# Mutating a minibinder against a fungal EthD domain-containing protein

The target, an EthD domain-containing protein from leotiomyceta: MSQQTTVPLTSSSTLEPPIPDPANTQIGSRYLCLTVLGYKKPGLTDEEYRMHMNRISAPLTKDLMAKYGIKRWTQVHNTQKTRGLMEFIMDRQMRNIADYDCFSQVTFNSIEDYKNIKKDPWYQEHLVGDHEKFADTQRSLMTIGWIEEFIHDGTPCEKLEFPEK

The starting binder, 77 residues long: SMKEKARALLARVFAEAKKEGVTSWDELYDLMKEKFGPEIEAGGMPKPVAIRDVITELIERRIASGNKSSNVQDLPN

Predicted structure:
């Protein structure tokens, strides 16, 4: 079978952001990842916390994040059912089980990409204060780190890559 | 006022939810989107923003009343 049957990616569906300046000189692109270890606001049920994030906050935010160059945004929701699954994989060497309610990760090229989201007038009008409706901001933790990928969609890989637009 | 418009929408949503037997927050979200969506869009507000205002108010009422039930039908009027 010939590789000539591969359909090329289209580049014309939306306006593209400007090509980043000198960061393009790095060998092997490296992406930053903001990670939030979230705790639900006192008084909320698990269902209320998850619903707000999945049905309200994410739909309100995802298009704006994409506009400013966010490459990936994922969330892991720890529920009673999934917490129970730990009994099948826990071992004696790794016995400490974390208690956060949500693990959220946002992947981007540059801190400026992330900062520009919050400067957008739409964010200022609709999203400021949204976190306080569902998050325990006194307990929730944040980190920024480098993200690496070694399996992509079931296939071993050497680095995290995102398709050209 | 905007507070009165939000309160009126909330009352209608709550009444419809009780009528339809809605029990979960996801069901309530879907109800609002499907039955109140055209009205919300006519008001120029993004659907998730308007739905957020109603659902948040109902949750705050649940917490204030001491009600621990996750069933929307158990919310105070």
């Amino acid at each position: 079978m010939s590789q000539q049957t591969t359909v090329p990616l289209t580049s014309s569906s939306t306006l593209e952001p400007p090509i980043p300046d000198p960061a393009n000189t790095q060998i092997g692109s490296r992406y930053l990842c903001l990670t939030v270890l979230g705790y639900k606001k006192p008084g909320l049920t698990d269902e209320e916390y998850r619903m707000h994030m999945n049905r309200i906050s994410a739909p309100l935010t995802k298009d704006l994040m994409a506009k400013y160059g966010i490459k990936r945004w994922t969330q892991v929701h720890n529920t009673q059912k999934t917490r129970g699954l730990m009994e099948f994989i826990m071992d004696r060497q790794m016995r400490n089980i974390a208690d956060y309610d949500c693990f959220s990760q946002v992947t981007f090229n540059s801190i400026e990409d992330y900062k520009n989201i919050k400067k957008d007038p739409w964010y200022q009008e609709h999203l400021v204060g949204d976190h306080e409706k569902f998050a325990d901001t006194q307990r929730s933790l944040m980190t920024i780190g480098w993200i690496e990928e070694f399996i992509h969609d079931g296939t071993p890989c050497e680095k995290l890559e995102f398709p050209e637009k | 006022s905007m507070k009165e418009k939000a309160r009126a929408l909330l009352a209608r949503v709550f009444a419809e939810a009780k009528k339809e037997g809605v029990t979960s927050w996801d069901e309530l979200y879907d109800l609002m989107k499907e039955k109140f969506g055209p009205e919300i869009e006519a008001g120029g507000m993004p659907k998730p923003v308007a739905i957020r205002d109603v659902i948040t108010e109902l949750i705050e009422r649940r917490i204030a009343s001491g009600n621990k039930s996750s069933n929307v039908q158990d919310l105070p009027n």

The target site comprised a helical stretch from Glu47 to Leu60, the preceding loop from Lys41 to Thr45, and a helical patch from Trp122 to Lys133. The binder faced it mainly with helices 2 and 3. All structures and binding effects here were computed, so they are informed guesses rather than measurements.

Each trial was compared with the best design so far, called the reference. Mutations always refer to the binder.

## The facing sides of helices 2 and 3

Trial 1 made R52Q, and versus the reference this variant was predicted to be the weaker binder. The binder's Arg52, in helix 3, had formed a salt bridge with target Asp130 and a hydrogen bond to the backbone of target His126. Glutamine still packed against target His52, Ile56 and Lys133, and hydrogen-bonded to His52 and Asp130. Being shorter and neutral, it apparently could not make up for the lost charge pair and backbone bond.

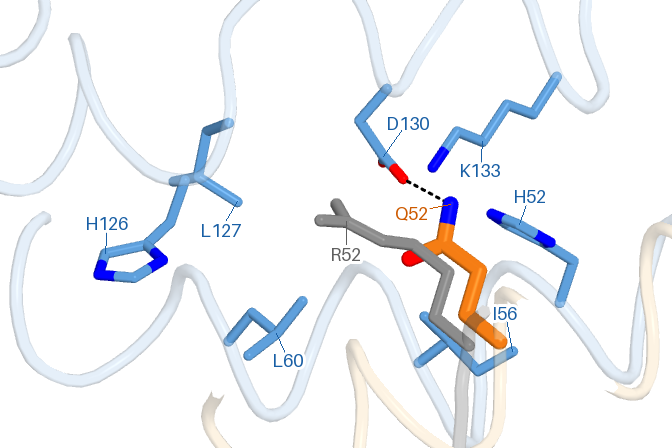
R52Q, with the old side chain in gray, the new one in orange, and target residues including His126 and Asp130 in blue. These views use one predicted model apiece and draw its polar contacts as dashes; some don't hold up in repeat predictions, and the text doesn't count them.

Binding after D30H, trial 2, was predicted to be about the same. In helix 2, the binder's salt bridge from Asp30 to target Arg55 became a hydrogen bond from histidine. The binder's Trp25 and Tyr29 also each lost a hydrogen bond involving backbone atoms. A polar partner for Arg55 seemed sufficient here.

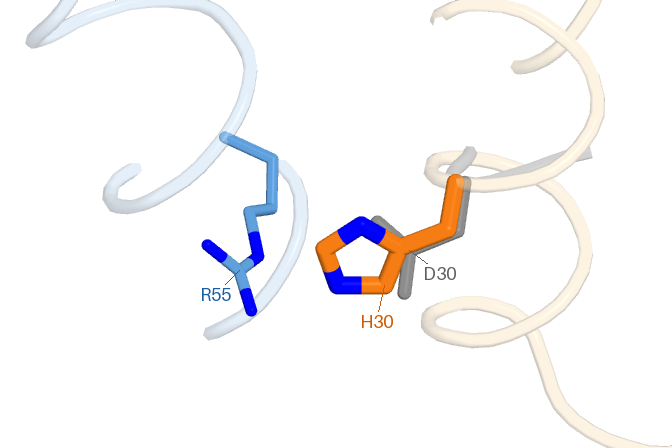
D30H beside target Arg55.

Following R52K in trial 3, the target was expected to be bound worse than by the reference. Lysine preserved the charge, but the variant had no reliable modelled placement, so its contacts could not be read. Arginine's broad guanidinium group can serve several hydrogen-bond acceptors at once, which may explain why charge alone fell short.

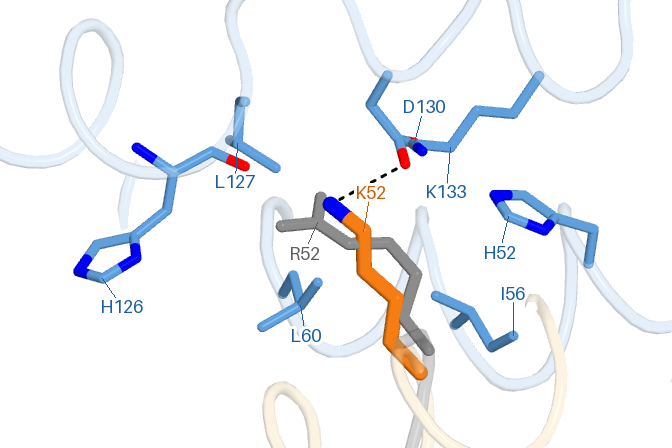
R52K with target residues including His52, His126 and Asp130.

When W25Y was applied in trial 4, modelled binding stayed essentially unchanged. Like tryptophan, tyrosine in this helix 2 position lay against target Glu47, Glu48 and Met51, hydrogen-bonded to Glu48 and kept the backbone bond with Glu47. Either aromatic ring with a polar donor appeared to fit.

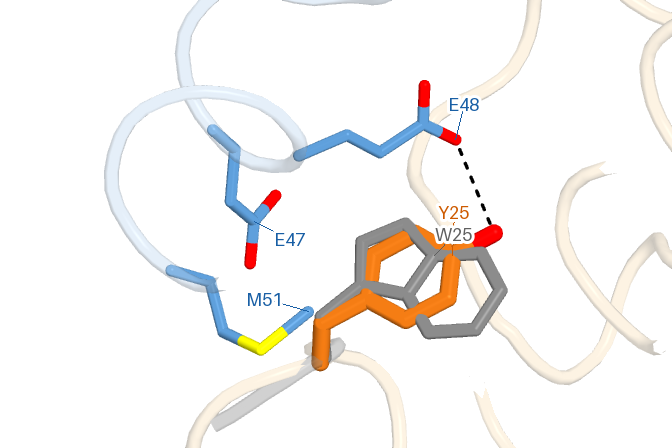
W25Y beside target Glu47, Glu48 and Met51.

The W25R variant of trial 5 was predicted to be a far weaker binder than the reference. Arginine might seem a natural partner for the target's two glutamates, yet no trustworthy bound arrangement emerged. Taken with the tyrosine result, this suggested that a flat aromatic surface mattered more here than opposite charge.

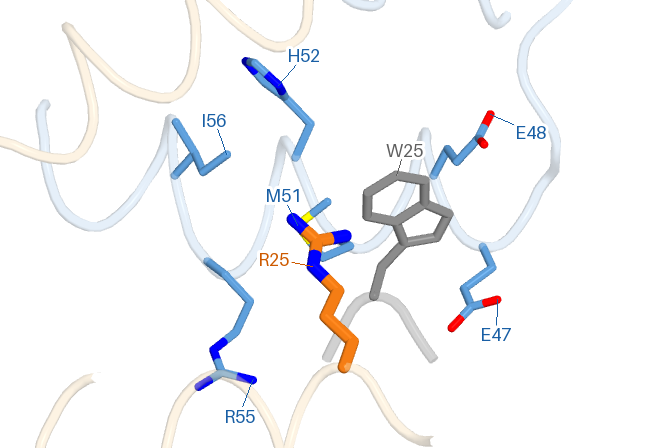
The W25R variant laid onto the earlier design's pose, with target residues including Glu47, Glu48 and Met51.

## The start of helix 3 and the tail loop

Binding after P48Q, trial 6, was predicted to be stronger. Near the start of binder helix 3, proline had touched only target Leu60, whereas glutamine reached both Pro59 and Leu60. Its longer side chain plausibly covered more of this nonpolar patch. P48Q was carried forward into the new reference.

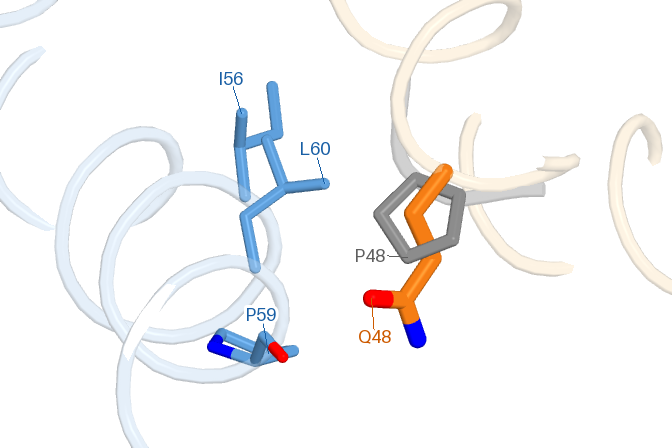
P48Q near target Ile56, Pro59 and Leu60.

Following K68E in trial 7, the target was expected to be bound about as well as before. This position in the binder's tail loop only grazed target Thr45 with either side chain, so the charge reversal presumably had little to act on. The reference stayed as it was.

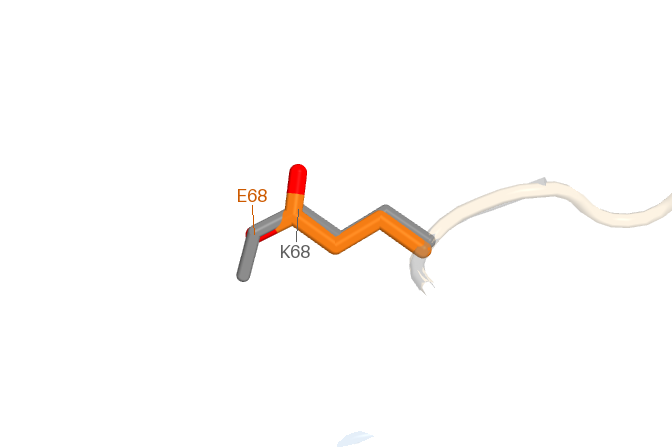
K68E, with no target residue close enough to be drawn.

With S70T in trial 8, predicted binding again held steady. In the same binder loop, serine had brushed target Glu47, while threonine, with its extra methyl, rested against Thr45. The binder's Trp25 meanwhile lost its backbone bond with Glu47, and the exchange brought no evident net benefit.

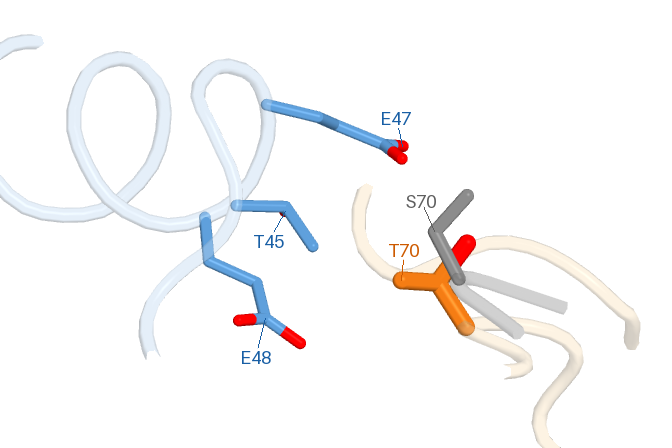
S70T near target Thr45, Glu47 and Glu48.

Trial 9 combined P46E and K68E, and the variant was predicted to be the stronger binder. Pro46, early in binder helix 3, had leaned on target Trp122 and His126, but neither new glutamate held a lasting target contact. Elsewhere on the binder, Met45 gained packing with target Leu60, Tyr29 with Met51, and Asp26 gained a backbone bond with Glu47. Binder Gln48 left Leu60, while Trp25 and Tyr29 lost hydrogen bonds to target Glu48 and the Arg55 backbone, respectively.

Since K68E alone had made little difference, the comparison pointed to P46E, at least alongside Glu68. Its own contacts did not explain the gain, though removing proline may have let the interface resettle. Both mutations joined the reference.

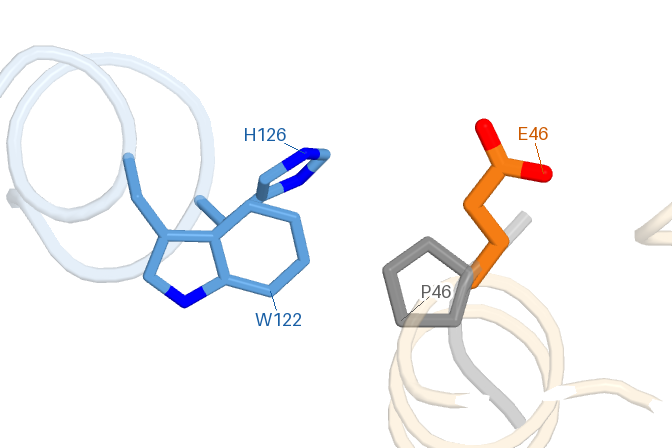
P46E beside target Trp122 and His126.

## Position 29, the C terminus and position 52

Binding after Y29F, trial 10, was predicted to be stronger. The binder's Tyr29, in helix 2, lay against target Met51 and Arg55, but no longer made its original hydrogen bond. Phenylalanine kept both contacts and added Ile56. Binder Ile55 also reached target Ile56, and Asp26 gained a backbone bond with Arg55. Shedding an unpaired hydroxyl probably helped the ring settle against these largely nonpolar surfaces. Y29F was carried forward.

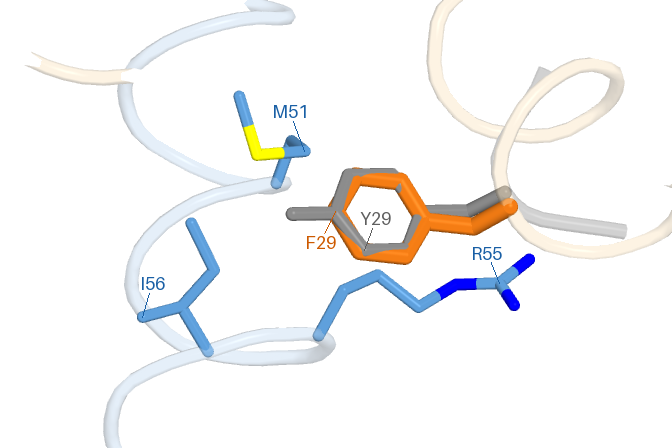
Y29F with target Met51, Arg55 and Ile56.

Following N77D in trial 11, the target was expected to be bound as well as by the reference. The binder's last residue had no persistent target contact in either form, consistent with the added charge mattering little.

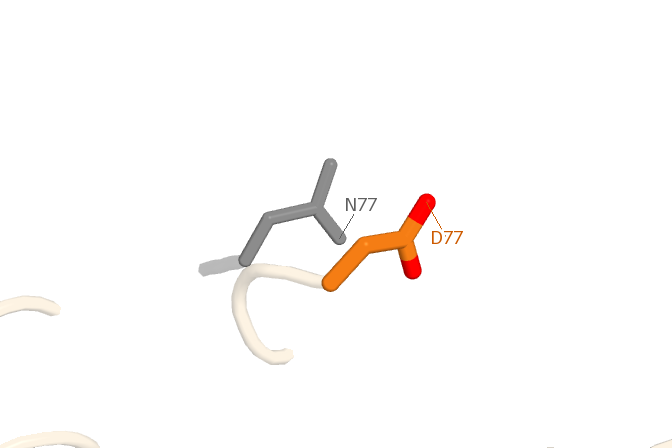
N77D, with no target residue near enough to show.

When R52N was applied in trial 12, modelled binding weakened. In this reference, binder Arg52 packed against target His52, Ile56 and Leu60 and still held Asp130 and the His126 backbone. The short asparagine retained only Ile56, and several other contacts were lost, including binder Val49 with target His126. New salt bridges from binder Asp26 and Asp53 to target Arg50 and Lys133, respectively, evidently did not compensate.

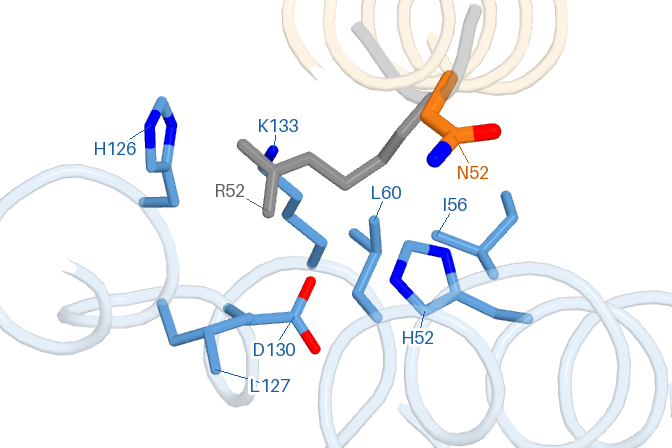
R52N with target residues including Ile56, His126 and Asp130.

Trial 13 revisited R52K, and versus the current reference it was predicted to be the weaker binder. This time lysine could be placed, pairing with target Asp130 and touching Ile56 and Leu60, while binder Asp26 again paired with target Arg50. Missing were the His126 backbone bond and the packing against target His52. No replacement at position 52 showed that backbone bond, suggesting that arginine's value lay in combining it with the salt bridge.

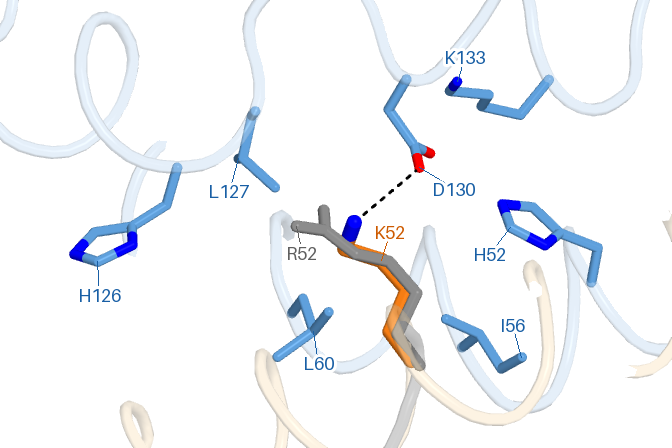
R52K with target residues including Ile56, Leu60, His126 and Asp130.

## Along helix 3 to the target's loop

Binding after K47F and E60D, trial 14, was predicted to be about the same. Binder position 47 stayed clear of the target with either side chain. The binder's Glu60 had scarcely reached target Lys41, whereas aspartate formed a salt bridge with it. Binder Glu46 also met target Trp122, and Asp53 paired with Lys133. Exposed salt bridges compete with water, which may be why these additions achieved so little.

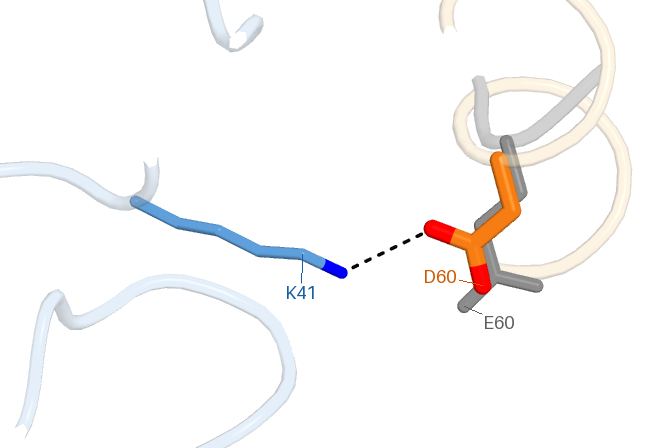
E60D beside target Lys41.

Following I59L and E60D in trial 15, the target was expected to be bound about as well as by the reference. Leucine kept isoleucine's packing against target Glu48 and added Leu44. The salt bridges to target Lys41 and Lys133 reappeared, while binder Asp26 lost its backbone bond with Glu47. Again, new contacts brought no clear predicted gain, and neither mutation was kept.

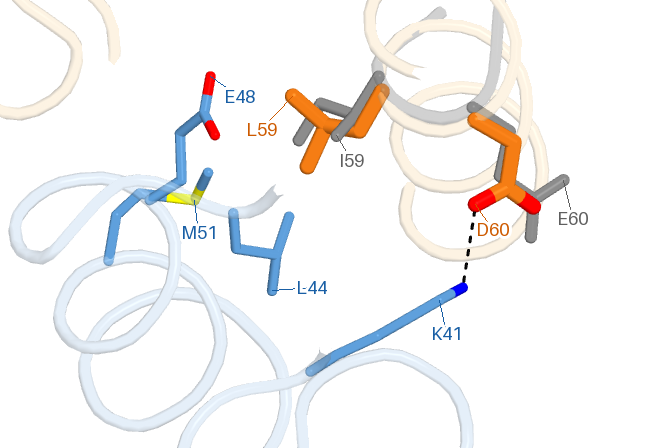
I59L and E60D near target Lys41, Leu44, Glu48 and Met51.

## The whole interface

The best design came from trial 10 and carried Y29F, P46E, P48Q and K68E: SMKEKARALLARVFAEAKKEGVTSWDELFDLMKEKFGPEIEAGGMEKQVAIRDVITELIERRIASGNESSNVQDLPN

It was predicted to bind far better than the starting design, with a confidently modelled interface.

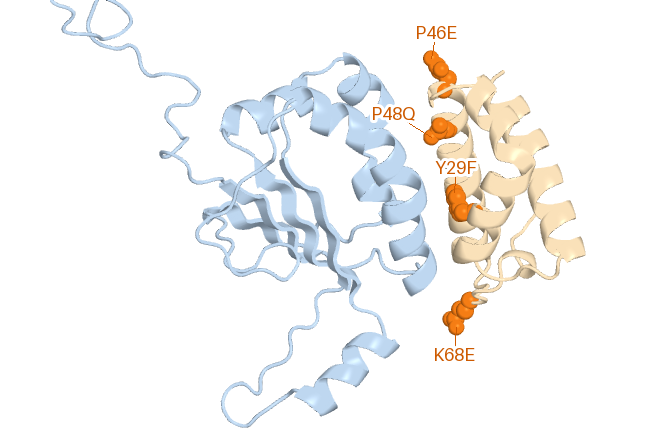
The final complex, with the target in pale blue, the binder in pale orange and side chains that differ from the start as orange spheres.

For this target, the predictions favored arginine at binder position 52, linking target Asp130 to the His126 backbone. They favored an aromatic ring at 25, tryptophan or tyrosine, over target Glu47, Glu48 and Met51, and phenylalanine at 29 against Met51, Arg55 and Ile56. Target Arg55 was met by binder Asp26 and Asp30, although histidine also served at 30.

Early in helix 3, the predictions preferred glutamine at 48 and glutamate at 46, the latter tested only with Glu68, over the original prolines. Nearby, the binder's nonpolar Met45 and Val49 covered target Leu60 and Trp122. Farther along, binder Arg62 paired with target Glu48 and bonded to the Gly43 backbone, though these three binder positions were never varied.

The predictions argued against arginine at 25 and against lysine, glutamine or asparagine at 52. Single changes in the tail and extra salt bridges at the rim offered little predicted benefit.